Client: The target is the bacterial heat shock protein HspQ: MASSNNAKFSIGETVKHRHFDFRGVIYDVDFEFNNSEEWYQSIPKDVRPRKDQPFYHLLAESNDVTYEAYVSEQNLLLDKSKEPVKHPLIEEIFSGKKGSNYFKISN

The starting minibinder is: QLLLLNKSDSERFNFAQSQRFGLYILMQRELEEAGDDEEKRKEIKDKYAEKFKPLEKKMADIKQEAANQ

Predicted complex (target, then binder):
Amino acid sequence: MASSNNAKFSIGETVKHRHFDFRGVIYDVDFEFNNSEEWYQSIPKDVRPRKDQPFYHLLAESNDVTYEAYVSEQNLLLDKSKEPVKHPLIEEIFSGKKGSNYFKISN
Amino acid sequence: QLLLLNKSDSERFNFAQSQRFGLYILMQRELEEAGDDEEKRKEIKDKYAEKFKPLEKKMADIKQEAANQ
Repeated sequence: MASSNNAKFSIGETVKHRHFDFRGVIYDVDFEFNNSEEWYQSIPKDVRPRKDQPFYHLLAESNDVTYEAYVSEQNLLLDKSKEPVKHPLIEEIFSGKKGSNYFKISN
Repeated sequence: QLLLLNKSDSERFNFAQSQRFGLYILMQRELEEAGDDEEKRKEIKDKYAEKFKPLEKKMADIKQEAANQ
């Protein structure tokens, strides 16, 4: 099975966390885990995500901060809300938005 | 207007938040097992509240440090 390049979500899509109240826009995709072992081991053992899935870099917002998050595919759902994500770097990376999807014109 | 964390602060915040996400999932599993047992549910919530405190404190400190810059 040649499934190593199949990512459920794409750059520019708005996603939300399956279990926790935050949302963000994808700006990069690792097709398998590509962060430090220290980060991975800090997550409680029984809930560590599988390393052999996509992990997404997100321009994320909470109620009072915007930051860059790193979240496994198994923990994300599409966010069909039309509300814009309020991360200031969105305007640096993307040129526009249609529905819940952000676009680059020259990319 | 939301506070923007720089790259370094984002990494520290993401590190703590990812641990918090894991604890939340564990708490929800325990609550599912407890069902409608109100006394057990309270014990679970109190236990996890103590585990969330240091992570939430760390996240709040990062925000304060960023706001002071």

Consultant: Every structure and change in binding discussed here is a computational prediction, not an experimental observation.

Client: What happens with S10A, R20E and F21R in the binder?

Consultant: That mutant comes out far behind the starting design in the prediction, with no reliable bound arrangement. Originally, binder Ser10 hydrogen-bonds to the backbone of target Glu68, Arg20 grazes target Phe20, and Phe21 sits against target His17, Phe20 and Phe22. Losing a hydroxyl, reversing a charge or putting arginine among aromatic rings could each be costly.

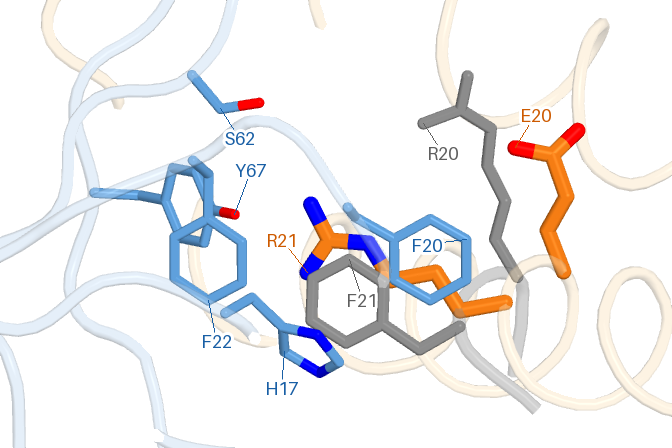
F21R and R20E near target His17, Phe20 and Phe22, with old side chains gray, new ones orange and target residues blue. These views use one predicted model apiece and draw its polar contacts as dashes; the description keeps to bonds found in a majority of the models.

Client: How about L5Y, Y24W and K63Y?

Consultant: Together they are predicted to be very harmful, and again no dependable complex emerges. In the incumbent, still the starting design, Leu5 rests on target Tyr67, Tyr24 lies against target His19 and Phe20, and Lys63 forms a salt bridge with target Asp64. The larger rings may not fit, and tyrosine cannot supply lysine's charge.

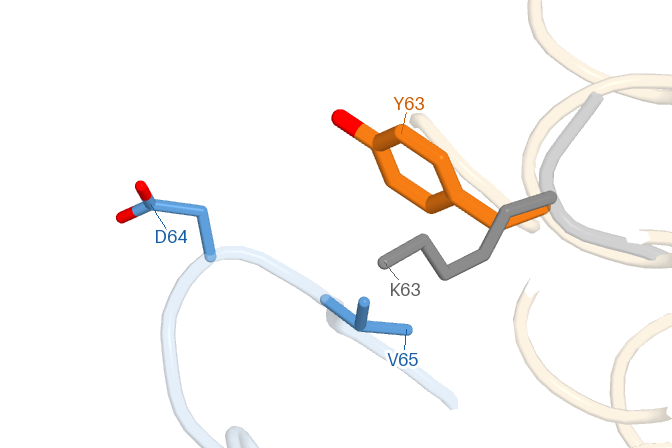
K63Y beside target Asp64 and Val65.

Client: And Q19E, L23F and K63L?

Consultant: This mutant underperforms badly in silico. Binder Glu19 only skims target Ser42, where glutamine packed, while Phe23 meets target Pro44 as leucine did. Leu63 keeps target Val65 but gives up the Asp64 salt bridge. Binder Asn14 also loses its hydrogen bond to the backbone of target Tyr70. The lost polar interactions are plausible causes, though no mutation is isolated.

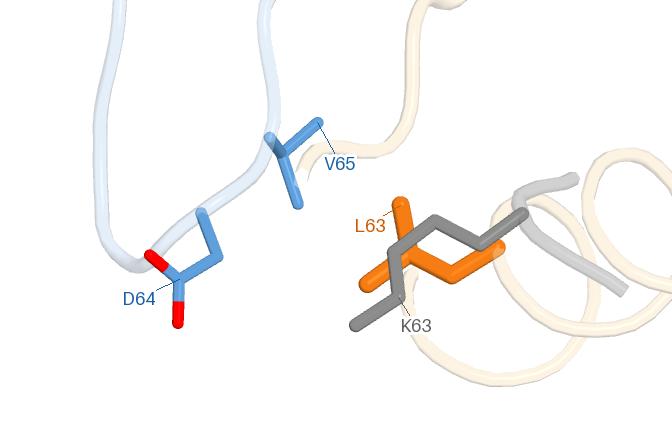
K63L with target Asp64 and Val65.

Client: What does R29F do?

Consultant: It is predicted to be harmless, with no real gain, so the incumbent stays. Arg29, on the binder's first helix, hydrogen-bonds to the backbone of target Asp46. Phenylalanine leans on neighboring Val47 instead, apparently a fair exchange of polar for hydrophobic contact.

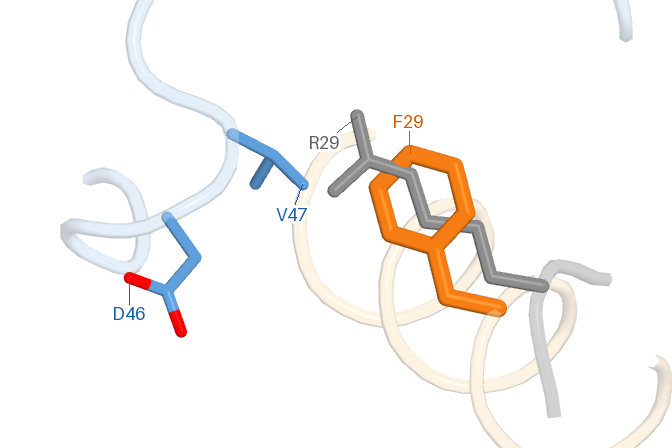
R29F next to target Asp46 and Val47.

Client: What about L2N, in the binder's N-terminal loop?

Consultant: It comes out about level in the prediction and is not kept. Like leucine, asparagine lies along target Asp64, Val65 and Thr66. It gains a hydrogen bond to target Glu61 but leaves Lys86, and binder Leu3 loses a hydrogen bond to target Thr66. These changes may cancel.

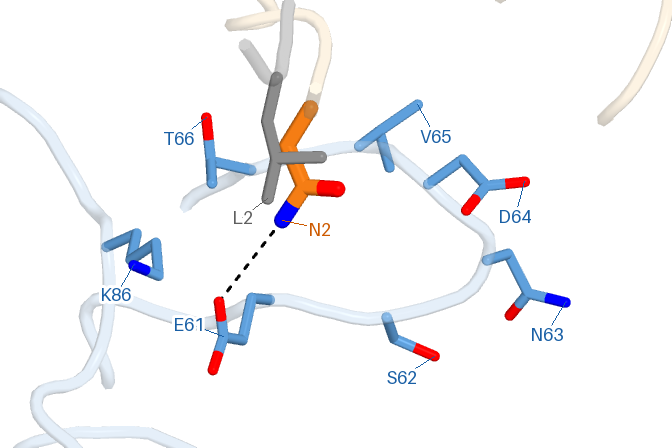
L2N among target Glu61, Asp64, Val65, Thr66 and Lys86.

Client: Suppose L2R is paired with I25F?

Consultant: The pair underperforms the incumbent in silico. Of leucine's target partners, Arg2 retains only Thr66. Phe25 keeps isoleucine's contacts with target His19 and Val47 and adds His17 and Asn75, while binder Asn14 slips off target Tyr67. Either mutation could be responsible, and the ring's wider reach does not rescue the pair.

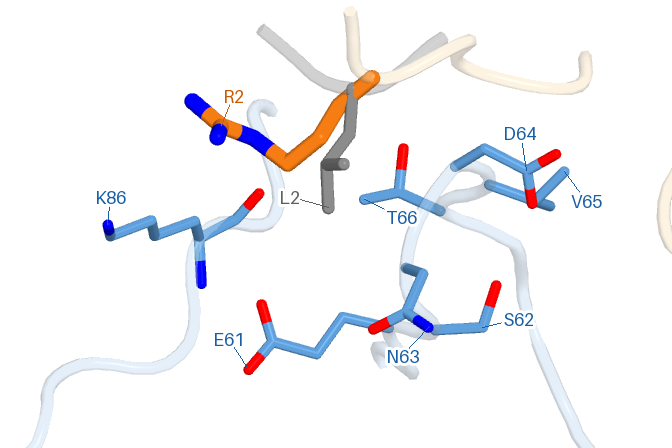
L2R with the target's Glu61 to Thr66 stretch and Lys86.

Client: How does F21Q fare on its own?

Consultant: It is predicted to be harmful. Binder Gln21 hydrogen-bonds to target His17 and still touches Phe20, but loses Phe22. A flexible amide probably fills this aromatic patch less well than a flat ring, and the new bond seems too little compensation.

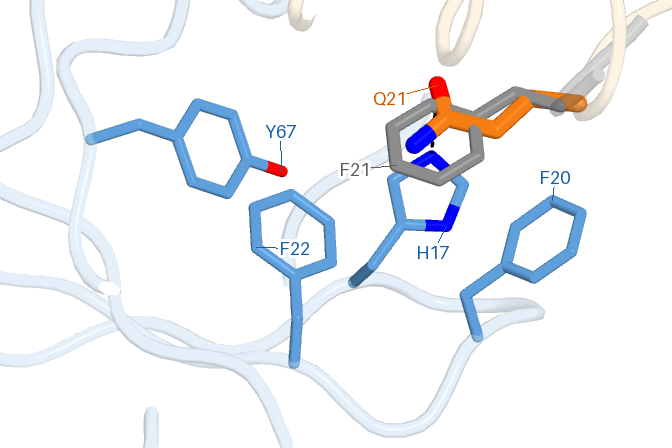
F21Q facing target His17, Phe20 and Phe22.

Client: And F21H?

Consultant: This one comes out ahead in the prediction and becomes the incumbent. Binder His21 keeps target His17 and Phe20, and trades Phe22 for packing and a hydrogen bond with target His19. Binder Gln17 now rests on target Phe20 and Phe22, and Asn14 shifts its packing from target Tyr67 to Tyr70, although Ile25 leaves target His19. Histidine likely suits the site because it combines a flat ring with nitrogens that can hydrogen-bond.

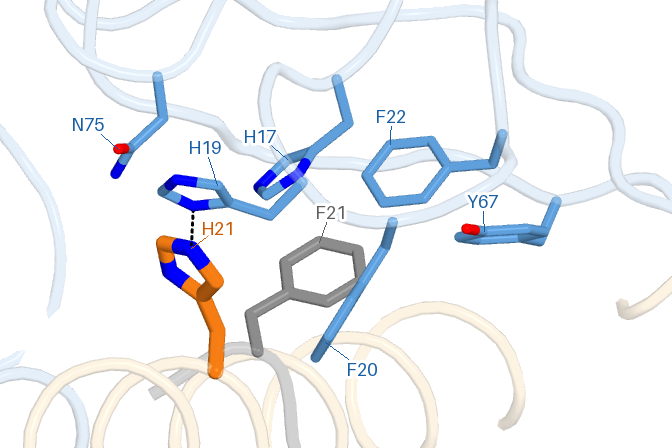
F21H amid target His17, His19, Phe20 and Phe22.

Client: What is the effect of G22M?

Consultant: The mutant falls far behind the His21 incumbent in the prediction, without a trustworthy placement on the target. Binder Gly22, in the first helix, just brushes target Ile43, Pro44 and Val47. Having no side chain may be what lets the helix lie so close, leaving little room for methionine.

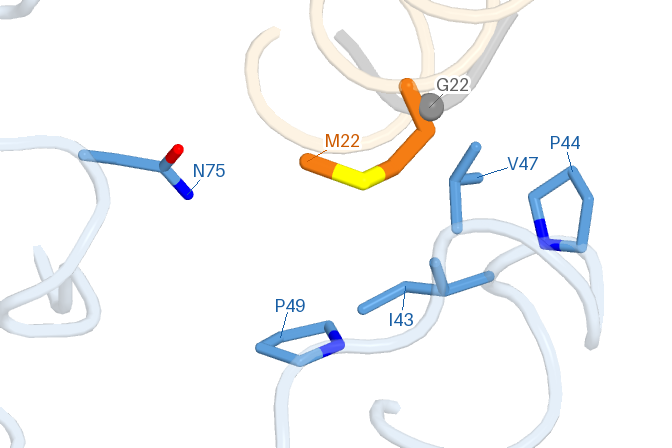
G22M near target Ile43, Pro44 and Val47.

Client: What if the binder gets H21S?

Consultant: That is predicted to be strongly harmful. Serine touches only target Phe20, giving up His17 and both the packing and the hydrogen bond with His19. Binder Gln17 also loses a hydrogen bond to target Tyr67. Polarity alone seems insufficient here, since serine lacks the ring's reach and surface.

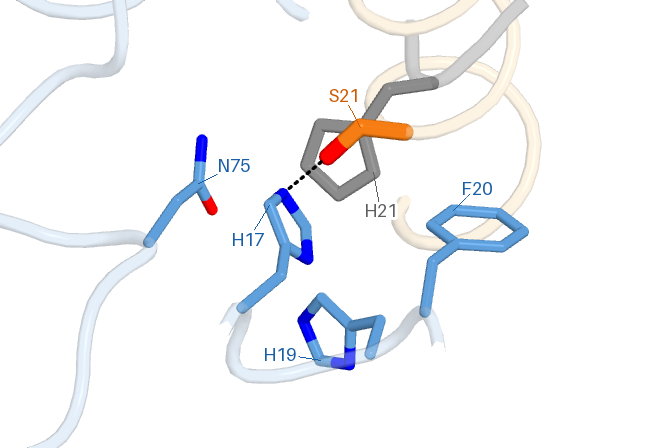
H21S with target His17, His19 and Phe20.

Client: How do L5Q and I25N do together?

Consultant: They underperform in silico, and the binder shifts on the target. Leu5 made a backbone hydrogen bond with target Thr66 and packed on Tyr67, whereas Gln5 holds no lasting contact. Asn25 swaps hydrophobic packing on target Val47 for a hydrogen bond to Asn75. The binder's first two residues find new hydrogen bonds, which apparently cannot offset the lost packing.

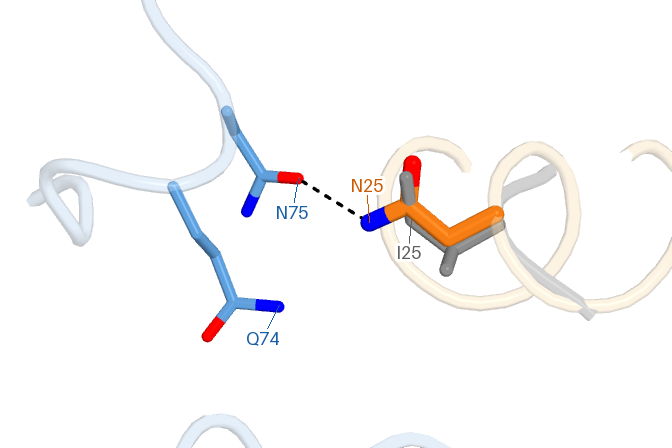
I25N near target Gln74 and Asn75, with the old binder overlaid on the new pose.

Client: What about L2M, K7A and K63W?

Consultant: In the prediction they land far behind, and the complex cannot be modelled with confidence. The incumbent's Leu2 lies on target Asp64 to Thr66, while its Lys7 and Lys63 form salt bridges with target Glu68 and Asp64, respectively. Removing both positive charges opposite an acidic surface is a reasonable suspect, but so is tryptophan's bulk.

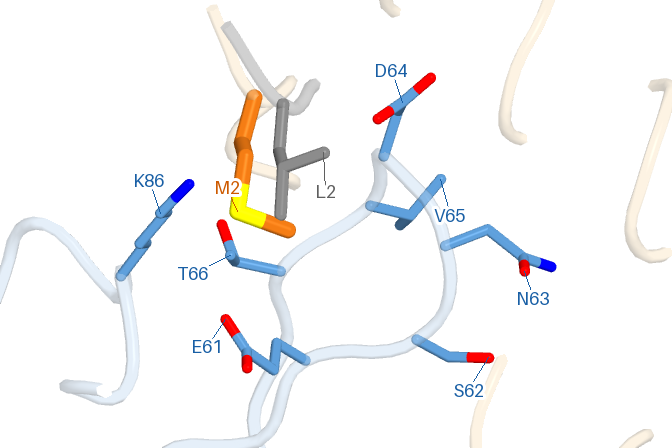
L2M beside target Asp64, Val65, Thr66 and Lys86.

Client: And the combination of L3F, F13L and R20Y?

Consultant: It is predicted to do substantial harm. Binder Phe3 preserves the backbone pairing with target Asp64 and Thr66 but no longer packs on Val65. Leu13 also loses Val65, keeping only target Tyr67, while Tyr20 meets target Phe20 as arginine did. Binder Asn14 lets go of target Tyr70. These losses may outweigh new contacts elsewhere, such as binder Leu5 reaching Val65.

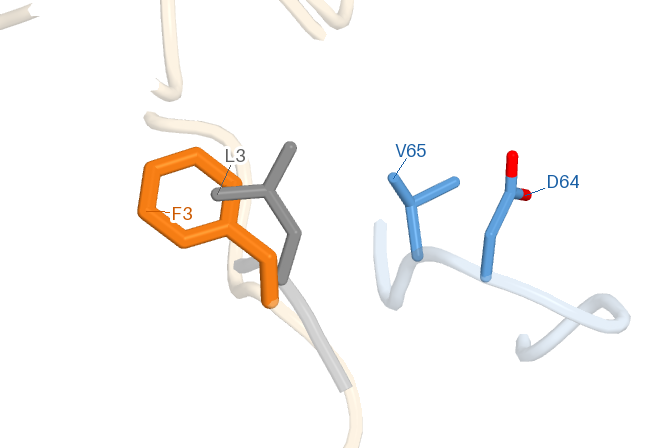
L3F alongside target Asp64 and Val65.

Client: What does L2K do alone?

Consultant: It is predicted to be harmless but no real help, and the incumbent stands. Lysine keeps target Asp64 to Thr66, exchanges Lys86 for Asn63, and adds a salt bridge to Glu61 and a hydrogen bond to the Ser62 backbone. The contacts do not explain why this brings no gain.

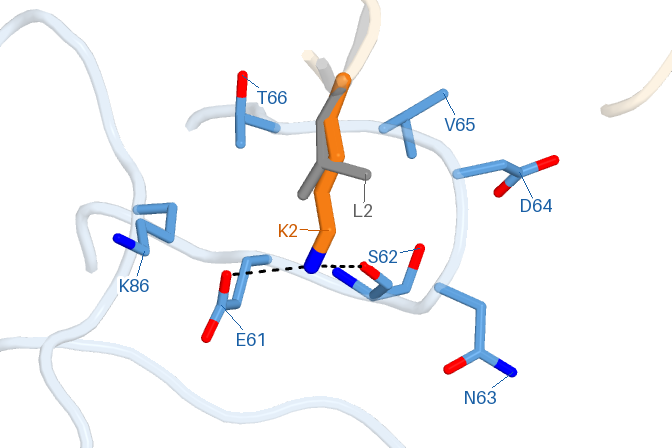
L2K with target Glu61, Ser62, Asn63 and their neighbors.

Client: And L2K together with R20K and H21F?

Consultant: That mutant underperforms by a wide margin in silico. Binder Lys2 again pairs with target Glu61, but Lys20 has no stable partner where arginine touched target Phe20. Phe21 regains target Phe22 and forfeits the His19 hydrogen bond. Because this undoes a helpful mutation, H21F is the likeliest contributor, though R20K may share the cost.

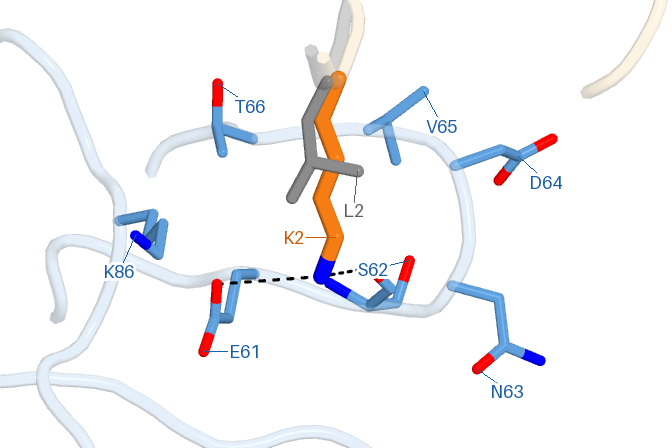
L2K near target Glu61, Ser62 and Asp64 to Thr66.

Client: What happens with L4Y and N14D?

Consultant: The pair outperforms the incumbent in silico and replaces it. In the binder's loop, Tyr4 keeps leucine's contact with target Pro88 and exchanges Thr66 for His87. On the first helix, Asp14 retains target Ala69 and the hydrogen bond to Tyr70's backbone, loses packing on Tyr70, and gains a hydrogen bond to Trp39. Aromatic rings sit well against proline, and a carboxylate readily accepts a bond from tryptophan's NH, so either mutation could supply the benefit.

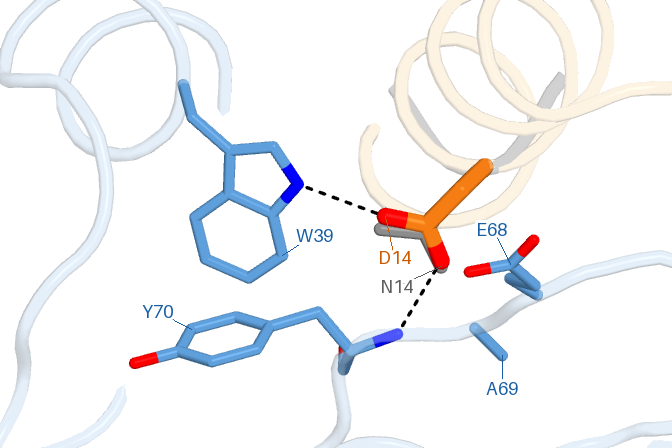
N14D among target Trp39, Glu68, Ala69 and Tyr70.

Client: How about L2K, R20K and L23Y on that background?

Consultant: They are predicted to be helpful, and all three carry forward. Binder Lys2 forms its salt bridge with target Glu61, Lys20 rests on target Phe20 as arginine did, and Tyr23 settles onto target Pro44, which leucine only grazed. Binder Gln17 recovers target Phe22 and its hydrogen bond to Tyr67, both lost in the previous step. Tyr23 is a tempting explanation, since L2K alone made little difference earlier, but it is never isolated. Both lysines also appeared in the poorly ranked H21F mutant, so their company evidently matters.

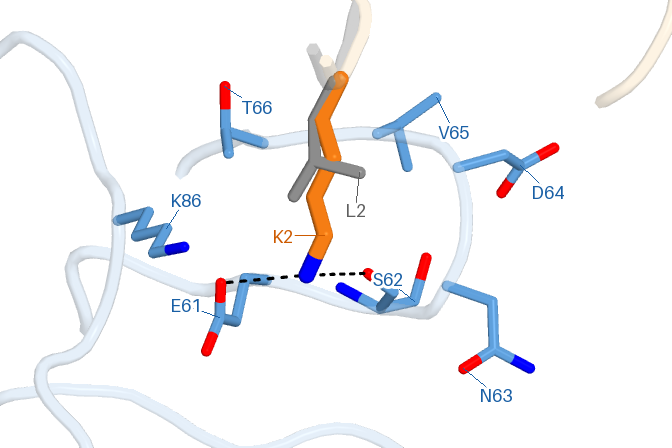
L2K alongside the target's Glu61 to Thr66 stretch.

Client: What does L3I change?

Consultant: It comes out roughly even in the prediction, so leucine stays. Binder Ile3 maintains the backbone hydrogen bonds to target Asp64 and Thr66 but drops Val65, which binder Leu5 picks up. Binder Tyr4 loses target His87. This position seems to contribute largely through its backbone.

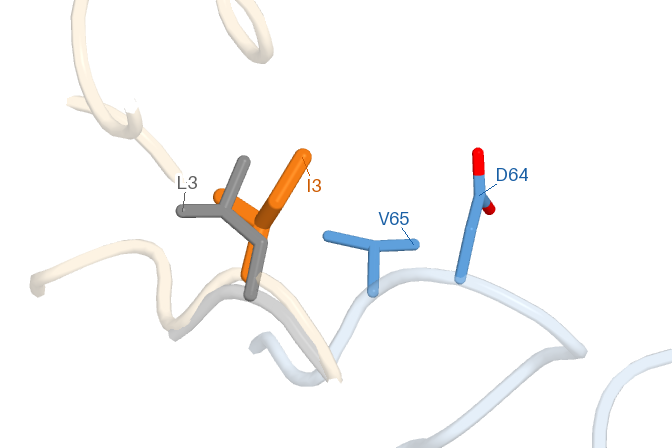
L3I next to target Asp64 and Val65.

Client: And G22F?

Consultant: It comes out well behind in the prediction, a large loss. Where glycine made only glancing contact, the ring presses on target Trp39, Ile43, Val47 and Pro49. However, binder Asp14 loses its Trp39 hydrogen bond and Tyr70 packing, and Phe15 leaves target Glu38. As with methionine, bulk here probably disturbs how the helix sits.

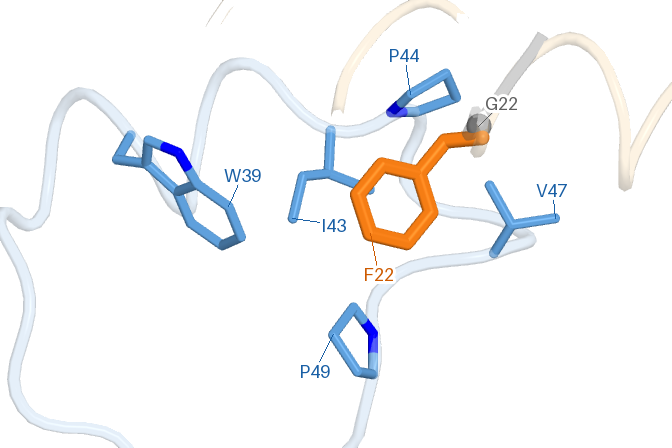
G22F among target Trp39, Ile43, Pro44, Val47 and Pro49.

Client: Which design is best overall?

Consultant: The one carrying L2K, L4Y, N14D, R20K, F21H and L23Y. It far outperforms the start in silico, with a confidently predicted interface: QKLYLNKSDSERFDFAQSQKHGYYILMQRELEEAGDDEEKRKEIKDKYAEKFKPLEKKMADIKQEAANQ

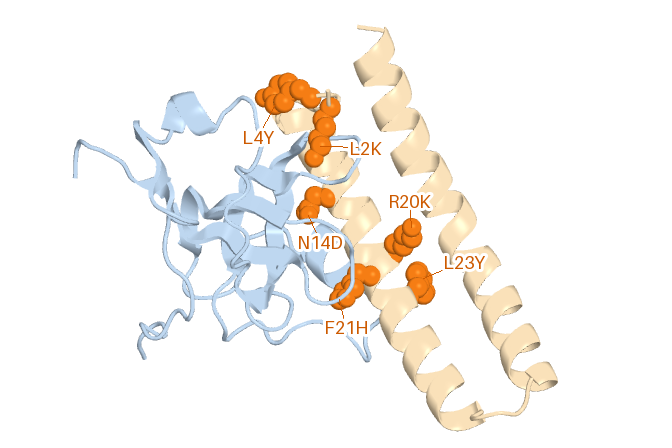
The final complex, with the target pale blue, the binder pale orange and side chains that differ from the start as orange spheres.

Client: So what does HspQ want from a binder?

Consultant: The predictions favor a first helix with histidine at 21, offering a ring and a hydrogen bond to the target's His17, His19 and Phe20 patch, and glycine at 22. In the best model, binder Phe13, Phe15, Tyr24, Ile25 and Leu26 provide aromatic or hydrophobic packing, while Ser10, Asp14 and Gln17 hydrogen-bond to target Glu68, Trp39, Tyr70 and Tyr67. Binder Tyr4 and Tyr23 lie against target prolines, although their benefit, like Asp14's, appears only in combinations.

The binder's N-terminal loop pairs its backbone with target Asp64 and Thr66, and binder lysines 2, 7 and 63 meet target Glu61, Glu68 and Asp64. Positions 2, 3 and 29 tolerate some variation.

The predictions argue against bulk at binder position 22 and against glutamine or serine at 21. More tentatively, since those mutations came in groups, they disfavor removing Lys7 or Lys63, or making Leu5 and Ile25 polar.